# Minibinder variants against YncA

The target was the L-amino acid N-acyltransferase YncA.

Target sequence: MQIHQAEWDDDDVQRLTTEQQDEVRARYGGRDEPGAHPTAADVGVVLVARDDDGTPLGCGALRDLGGGVAEVKRMYVVPAARGRGVSKAVLAGLEDAAREQGWTTLRLETGPLQPEAIGLYEGAGYRPIAAFGAYVGDPDAEESLFLERVLEGGTPAPASPAPAGHAPRDSATRLIQ

Starting binder: SNMTPAQVARRLAELRPRYAVLKAELHVLRDEGKGTLSEILATAYERELVRIEIDALERQRAAQAQ

Computed backbone of the complex, before any changes:
């Protein structure tokens, strides 16, 4: 399984996102998702997971909210590929892409009838927050859950600074995140 | 469901107060930040199932009135 960047308008992306929307609608008694749908203009990152033969397995996207914040949208894994760590790989890829874009915070909206998605985000360190952006005061989002993760920088957390046998250097060299 | 109009009305009378209680609880847990994720999820899950049943019964009641 490999993670590939794609365009929002890619045919596989559009098919996967249509399937995701159909599944959400079916789970919630016919109700559509709240909020404005993502567009090619506001989506900054799209990732597709593919099997070794190029078969699409799942996707995810980031929508720019401004101010160093992005929204995770359209997380989906086809039913046949579930239980294989595809969603974890896509989410990790989105988080890496967010760091490269200079986004420090990822937020998302999800529903309470998607326990597998909630388990994924909780396991990845997302925490509950109040409604944000356009979801504030939206009656269609009253049943929604909102989660957030503040990303650490793109450098690994230091296990140790530069070789300790030297006199200490300025602290900026050792603590850049 | 093949519920009569009286059965629909009775079930709605049970569900609407339950929905109101769950909505108020979720506001405290989620929006005021007083709940753990587990508490928020359990409350939100039940509220959503109640909402779906209310919506289905309201559609049935509207159809029975026509």
């Amino acid at each position: 399984m490999q993670i590939h960047q794609a365009e929002w308008d890619d045919d596989d992306v559009q098919r996967l996102t249509t399937e995701q929307q159909d599944e959400v609608r079916a789970r919630y008694g016919g109700r559509d998702e709240p909020g404005a749908h993502p567009t090619a203009a506001d989506v900054g990152v799209v990732l597709v997971a593919r099997d070794d033969d190029g078969t699409p397995l799942g996707c995810g996207a980031l929508r720019d909210l401004g101010g160093g914040v992005a929204e995770v949208k359209r997380m989906y894994v086809v039913p046949a590929a579930r239980g294989r760590g595809v969603s974890k790989a896509v989410l990790a890829g989105l988080e890496d892409a967010a760091r490269e874009q200079g986004w420090t915070t990822l937020r998302l909206e999800t529903g309470p009838l998607q326990p597998e998605a909630i388990g994924l985000y909780e396991g990845a360190g997302y925490r509950p927050i109040a409604a944000f952006g356009a979801y504030v005061g939206d009656p269609d989002a009253e049943e929604s859950l909102f989660l957030e993760r503040v990303l650490e920088g793109g450098t690994p957390a230091p296990a140790s600074p530069a070789p300790a046998g030297h006199a200490p250097r300025d602290s900026a060299t050792r603590l850049i995140q | 469901s093949n519920m009569t109009p009286a059965q629909v009305a009775r079930r709605l009378a049970e569900l609407r107060p339950r929905y109101a209680v769950l909505k108020a609880e979720l506001h405290v847990l989620r929006d005021e930040g007083k709940g753990t994720l587990s508490e928020i999820l359990a409350t939100a899950y039940e509220r959503e199932l109640v909402r779906i049943e209310i919506d289905a019964l309201e559609r049935q009641r509207a159809a029975q009135a026509q």

All structures and binding outcomes here were computed predictions, not measurements.

## 1. Binder Arg61

Glutamine in place of Arg61 left predicted affinity about the same. Neither side chain made steady contact with the target from this spot late in helix 2. The starting design remained the parent sequence.

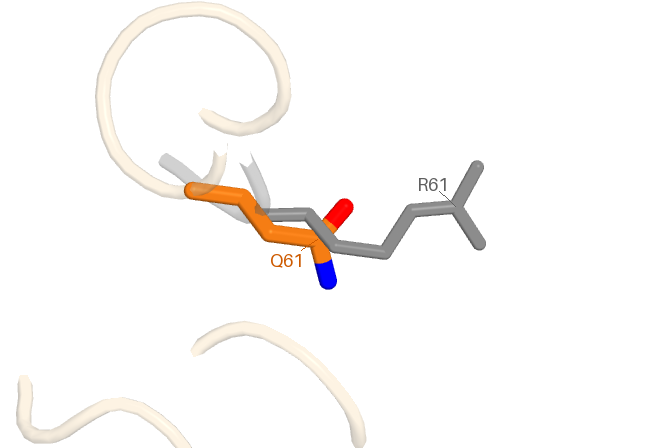
Glutamine (new, orange) replaces Arg61 (old, gray), with no target residue (otherwise blue) near enough to draw. Throughout, dashed lines are the polar contacts of just the one model drawn; only those that persist from model to model count as bonds in the text.

## 2. Binder Glu48 and Arg51

Glutamine in place of Glu48, with glutamate in place of Arg51, was predicted to be harmless but no better. Both swaps on helix 2 removed a like-charge pairing. Gln48 kept its predecessor's contacts with target Tyr28, Pro112, Leu113 and Glu143, while Glu51 formed a salt bridge with target Arg31.

However, Arg51's hydrogen bond to the target's Tyr28 backbone and its contact with Glu143 disappeared, and binder Leu37 left target Pro128. Gains and losses may have cancelled, and neither swap was kept.

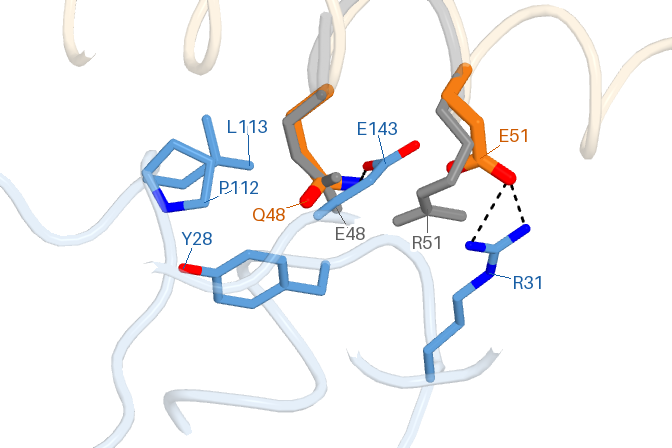
Gln48 and Glu51 replace Glu48 and Arg51 beside target Tyr28, Arg31 and Glu143.

## 3. Binder Glu48 and Ile52

With aspartate in place of Glu48 and phenylalanine in place of Ile52, predicted affinity fell. Both original residues had touched target Tyr28, and the variant could not be placed reliably. Aspartate keeps the charge with less reach, and phenylalanine needs more room, so either could have disturbed the fit. Both were dropped.

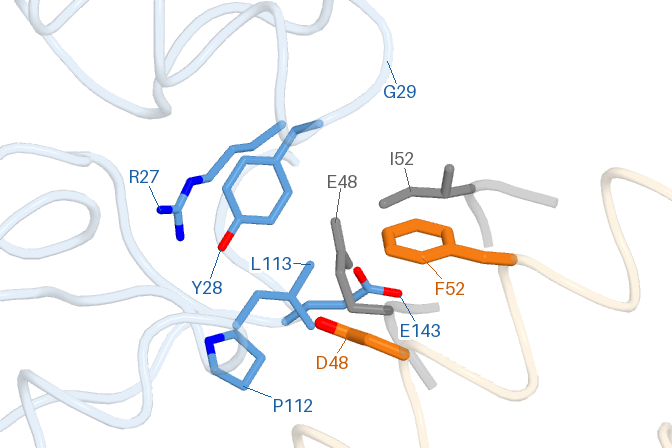
Asp48 and Phe52 replace Glu48 and Ile52 near target Tyr28, Pro112 and Leu113.

## 4. Binder Arg51

Glycine in place of Arg51 was predicted to be harmful, and the binder's position became uncertain. Arginine had reached the target's Tyr28 backbone and lain against Arg31 and Glu143. Unlike the earlier glutamate, glycine offered no replacement contact, and it also tends to destabilize helices. Arg51 stayed.

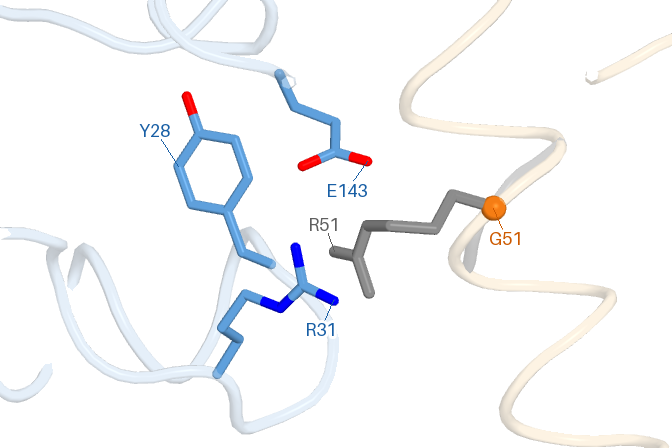
The Gly51 variant is laid onto the earlier pose, near target Tyr28, Arg31 and Glu143.

## 5. Binder Arg16 and Glu48

The variant with tyrosine in place of Arg16 and glutamine in place of Glu48 was predicted to bind more tightly. Position 16, on helix 1, had no steady target contact before or after. Gln48 filled the same site as glutamate without bringing a negative charge near target Glu143.

The binder shifted, and its Arg51 gained a salt bridge to Glu143 while losing the hydrogen bond to the target's Tyr28 backbone. Binder Arg47 stopped resting against Glu143. Charge relief was a plausible cause of the gain, though this variant could not separate the two swaps. It became the parent sequence.

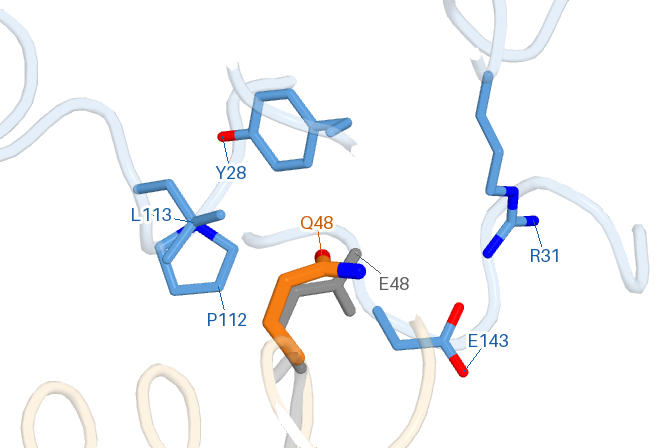
Gln48 replaces Glu48 near target Tyr28 and Glu143, with the old binder laid onto the new pose.

## 6. Binder Val21 and Asp55

Leucine in place of Val21, together with tryptophan in place of Asp55, was expected to hurt binding. Neither residue at position 21 engaged the target. On helix 2, Asp55 had formed a salt bridge with target Arg31, whereas tryptophan only lay against it in a shifted pose. Losing that charge pair was the likelier cause, although untested alone. Neither swap was retained.

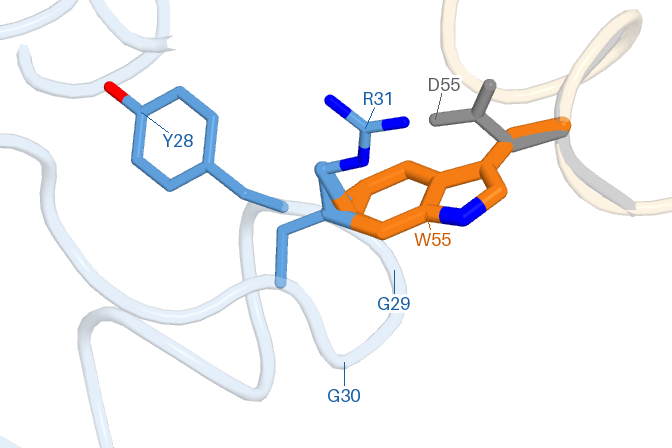
Trp55 replaces Asp55 beside target Arg31, with the old binder laid onto the new pose.

## 7. Binder Arg61

Tried on the newer parent sequence, glutamine in place of Arg61 again made little difference to predicted affinity. The pose moved, but position 61 still had no lasting partner on the target. Arginine stayed.

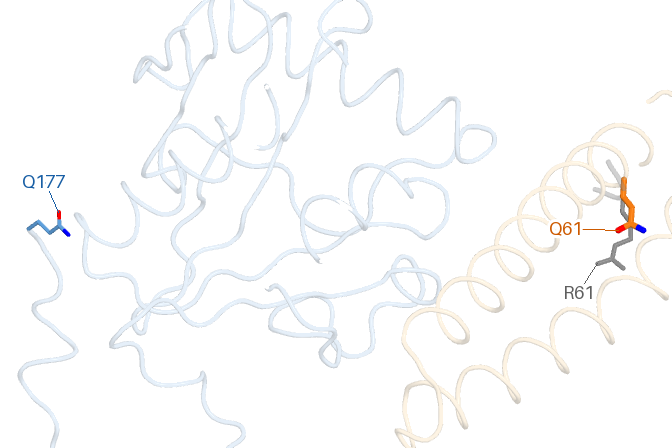
Gln61 replaces Arg61 near target Gln177.

## 8. Binder Tyr16 and Gln48

Predicted affinity fell sharply with glutamate in place of both Tyr16 and Gln48. No dependable binding arrangement emerged. Tyr16 had made no steady contact, while Gln48 had sat against target Glu143, so renewed repulsion there may have contributed. The share owed to each swap was unclear, and both were discarded.

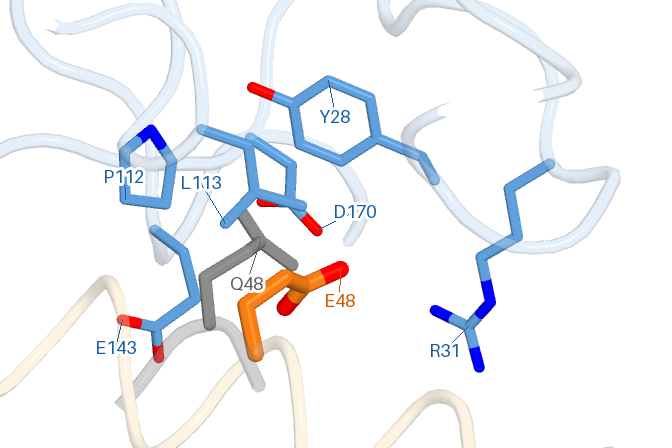
Glu48 replaces Gln48 near target Tyr28, Pro112, Leu113 and Glu143.

## 9. Binder Ala44

Arginine in place of Ala44 was predicted to be very harmful. Alanine's methyl group had rested on target Pro112, and the variant found no reliable position on the target. Helix 2 probably approached too closely here to accommodate a long, charged side chain. Alanine was retained.

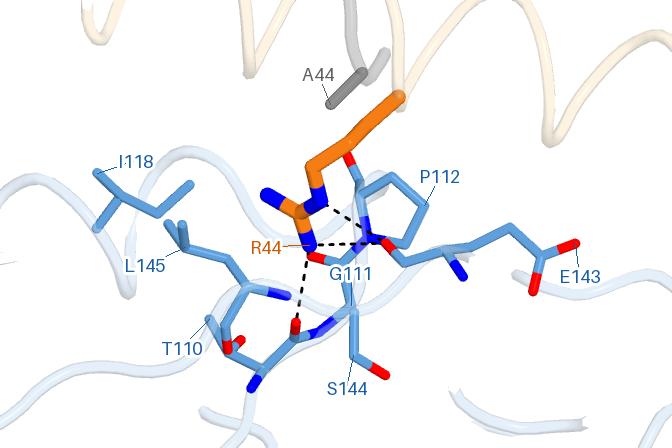
Arg44 replaces Ala44 near target Pro112, Ile118, Glu143 and Leu145.

## 10. Binder Ala20

Aspartate in place of Ala20 was expected neither to help nor to hurt. Despite a shift in pose, this helix 1 position had no steady target contact with either residue. The parent sequence stood.

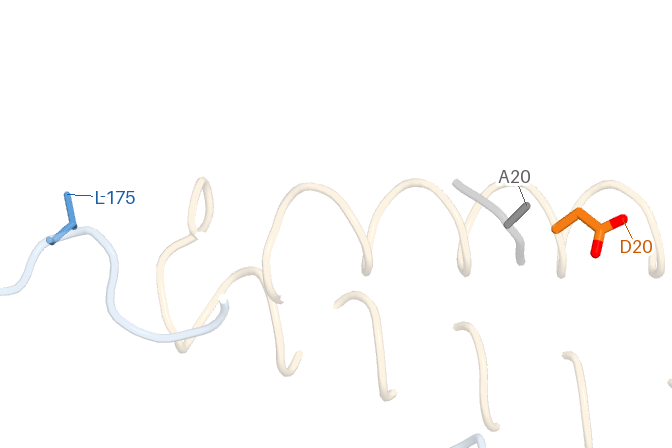
Asp20 replaces Ala20 near target Leu175.

## 11. Binder Gln48

With glutamate in place of Gln48 as its only swap, the binder was predicted to bind more weakly. Glutamate touched the same target residues but put like charge back beside Glu143. As the pose shifted, binder Arg51 lost its salt bridge to Glu143, and binder Ile52 picked up target Gly29.

Because the two side chains are nearly the same size, this comparison pointed to charge as the problem. Glutamine stayed.

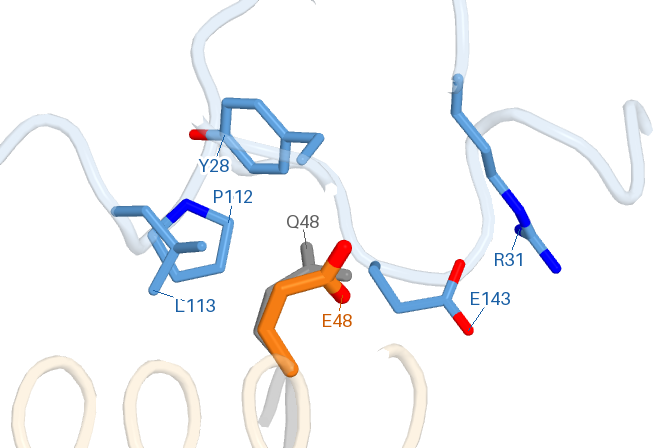
Glu48 replaces Gln48 among target Tyr28, Arg31, Pro112, Leu113 and Glu143.

## 12. Binder Asp31

Histidine in place of Asp31 lowered predicted affinity. Neither residue contacted the target steadily from helix 1, but the binder moved. Its Lys23 lost a salt bridge to target Glu142, and its Arg47 lost a hydrogen bond to that residue's backbone.

In exchange, binder Arg30 bonded to the Glu142 backbone, and binder Leu41 and Arg47 met target Leu145 and Glu143, respectively. The effect appeared indirect, and the swap was dropped.

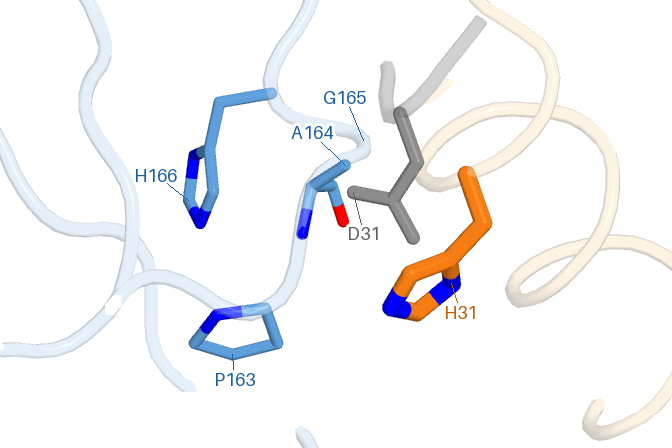
His31 replaces Asp31 near target Pro163, Ala164, Gly165 and His166.

## 13. Binder Asp31 and Glu58

Tyrosine in place of both Asp31 and Glu58 left predicted binding essentially unchanged. Neither position had a steady target partner before or after. In the shifted pose, binder Arg47 formed a salt bridge with target Glu143, and binder Arg30 took over its bond to the Glu142 backbone. Binder Tyr19 and Leu49 lost target Glu143 and Leu113, respectively.

Position 31 thus did not strictly need an acid, at least alongside Tyr58. Neither swap was carried forward.

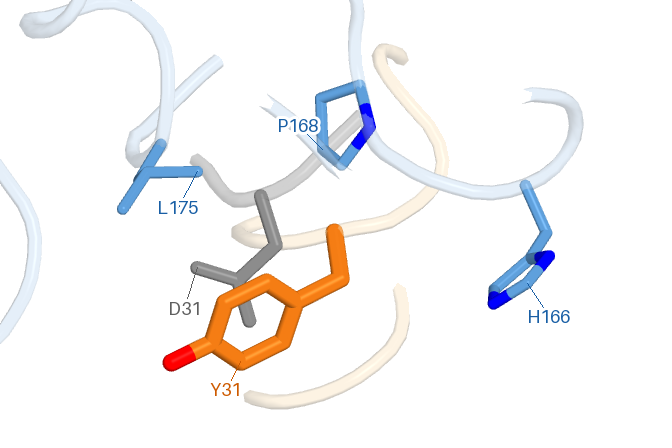
Tyr31 replaces Asp31 near target His166, Pro168 and Leu175.

## 14. Binder Pro17 and Gln48

Valine in place of Pro17, combined with aspartate in place of Gln48, was predicted to bind much more weakly. The complex could not be modelled with confidence. Pro17 had no steady target contact, whereas Gln48 had lain between target Tyr28, Pro112, Leu113 and Glu143. A shorter, acidic residue probably suited that site poorly, though valine could also have altered helix 1. Both swaps were set aside.

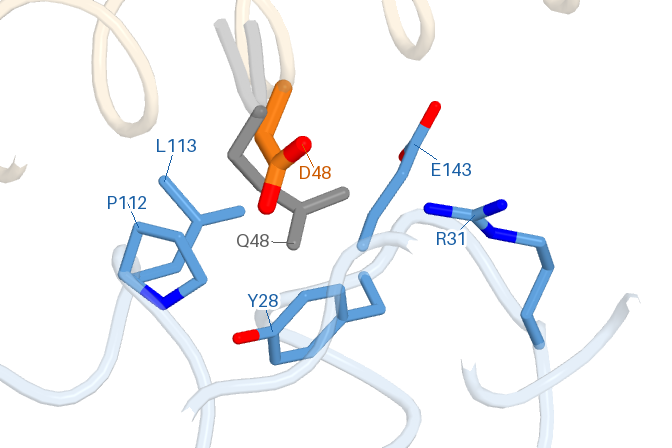
Asp48 replaces Gln48 near target Tyr28, Pro112, Leu113 and Glu143.

## 15. Binder Arg30

Aspartate in place of Arg30 was predicted to be harmless. Arginine had only grazed target Ser144 and Leu145. After a shift in pose, Asp30 met the target's C-terminal tail, touching and hydrogen bonding with Arg174, Leu175 and Ile176, while binder Leu26 also reached Ile176. These contacts brought no predicted gain, perhaps because the tail is flexible. Arg30 stayed.

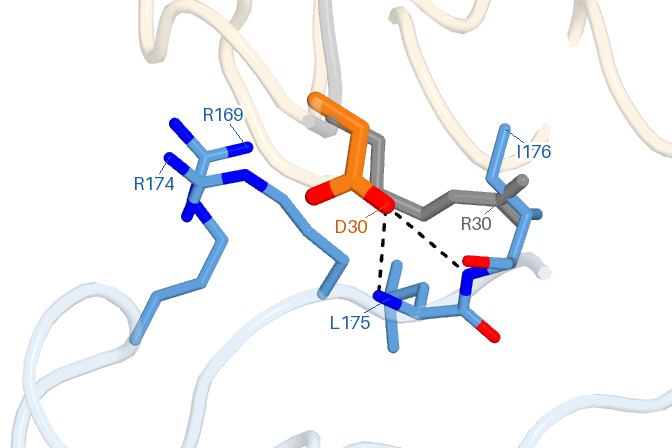
Asp30 replaces Arg30 beside target Arg174, Leu175 and Ile176, with the old binder laid onto the new pose.

## 16. Binder Thr4

Predicted affinity rose greatly with serine in place of Thr4. Neither residue made steady target contact from the binder's N-terminal loop, so local contacts did not explain the gain.

The pose shifted, letting binder Arg30 hydrogen bond to the backbone of target Ala141 and Glu142 and lie against Phe146. Binder Tyr19 lost its bond to target Glu143, Arg47 its bond to the Glu142 backbone, and Leu49 its contact with Leu113. The variant became the parent sequence.

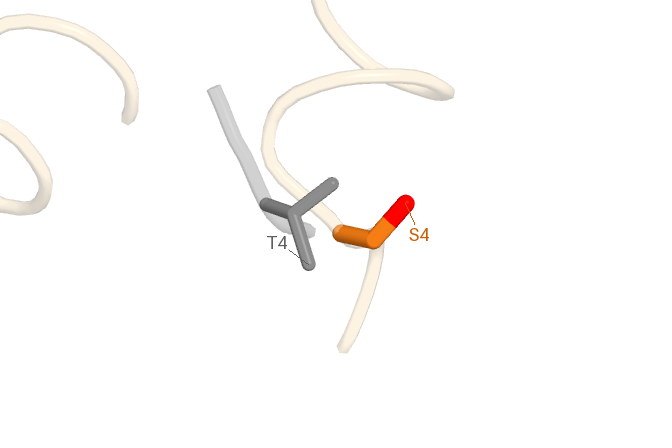
Ser4 replaces Thr4, with no target residue near enough to draw.

## The final design and what YncA favored

The best design carried serine in place of Thr4, tyrosine in place of Arg16 and glutamine in place of Glu48. It was predicted to bind much more tightly than the start, through a confidently modelled interface.

Final binder: SNMSPAQVARRLAELYPRYAVLKAELHVLRDEGKGTLSEILATAYERQLVRIEIDALERQRAAQAQ

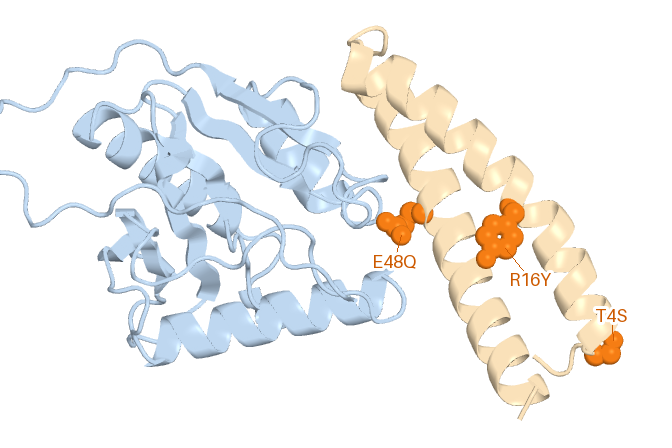
The final complex shows the target in pale blue, the binder in pale orange and the changed side chains as orange spheres.

The predictions favored a largely nonpolar face on helix 2. Binder Leu37, Ile40 and Leu41 covered target Pro112, Ile118, Glu122, Pro128 and Leu145. Binder Tyr45 met target Pro112 and Leu113, and binder Ile52 met target Tyr28. Most of these positions were never varied, so their support was structural only.

Around that face, the models favored complementary charges. Binder Lys23, Arg47 and Arg51 paired with the target's acidic loop of Asp140, Glu142 and Glu143, while binder Asp55 paired with target Arg31. Binder Arg30 and Asp31 added hydrogen bonds to the target backbone, although both could be replaced in some variants without predicted loss.

The clearest predicted preferences were a small residue at binder position 44 and neutral glutamine at 48, with long, charged side chains faring best at 51. The predictions argued against arginine at 44, acids at 48, glycine at 51, histidine at 31 and, less certainly, giving up the acid at 55.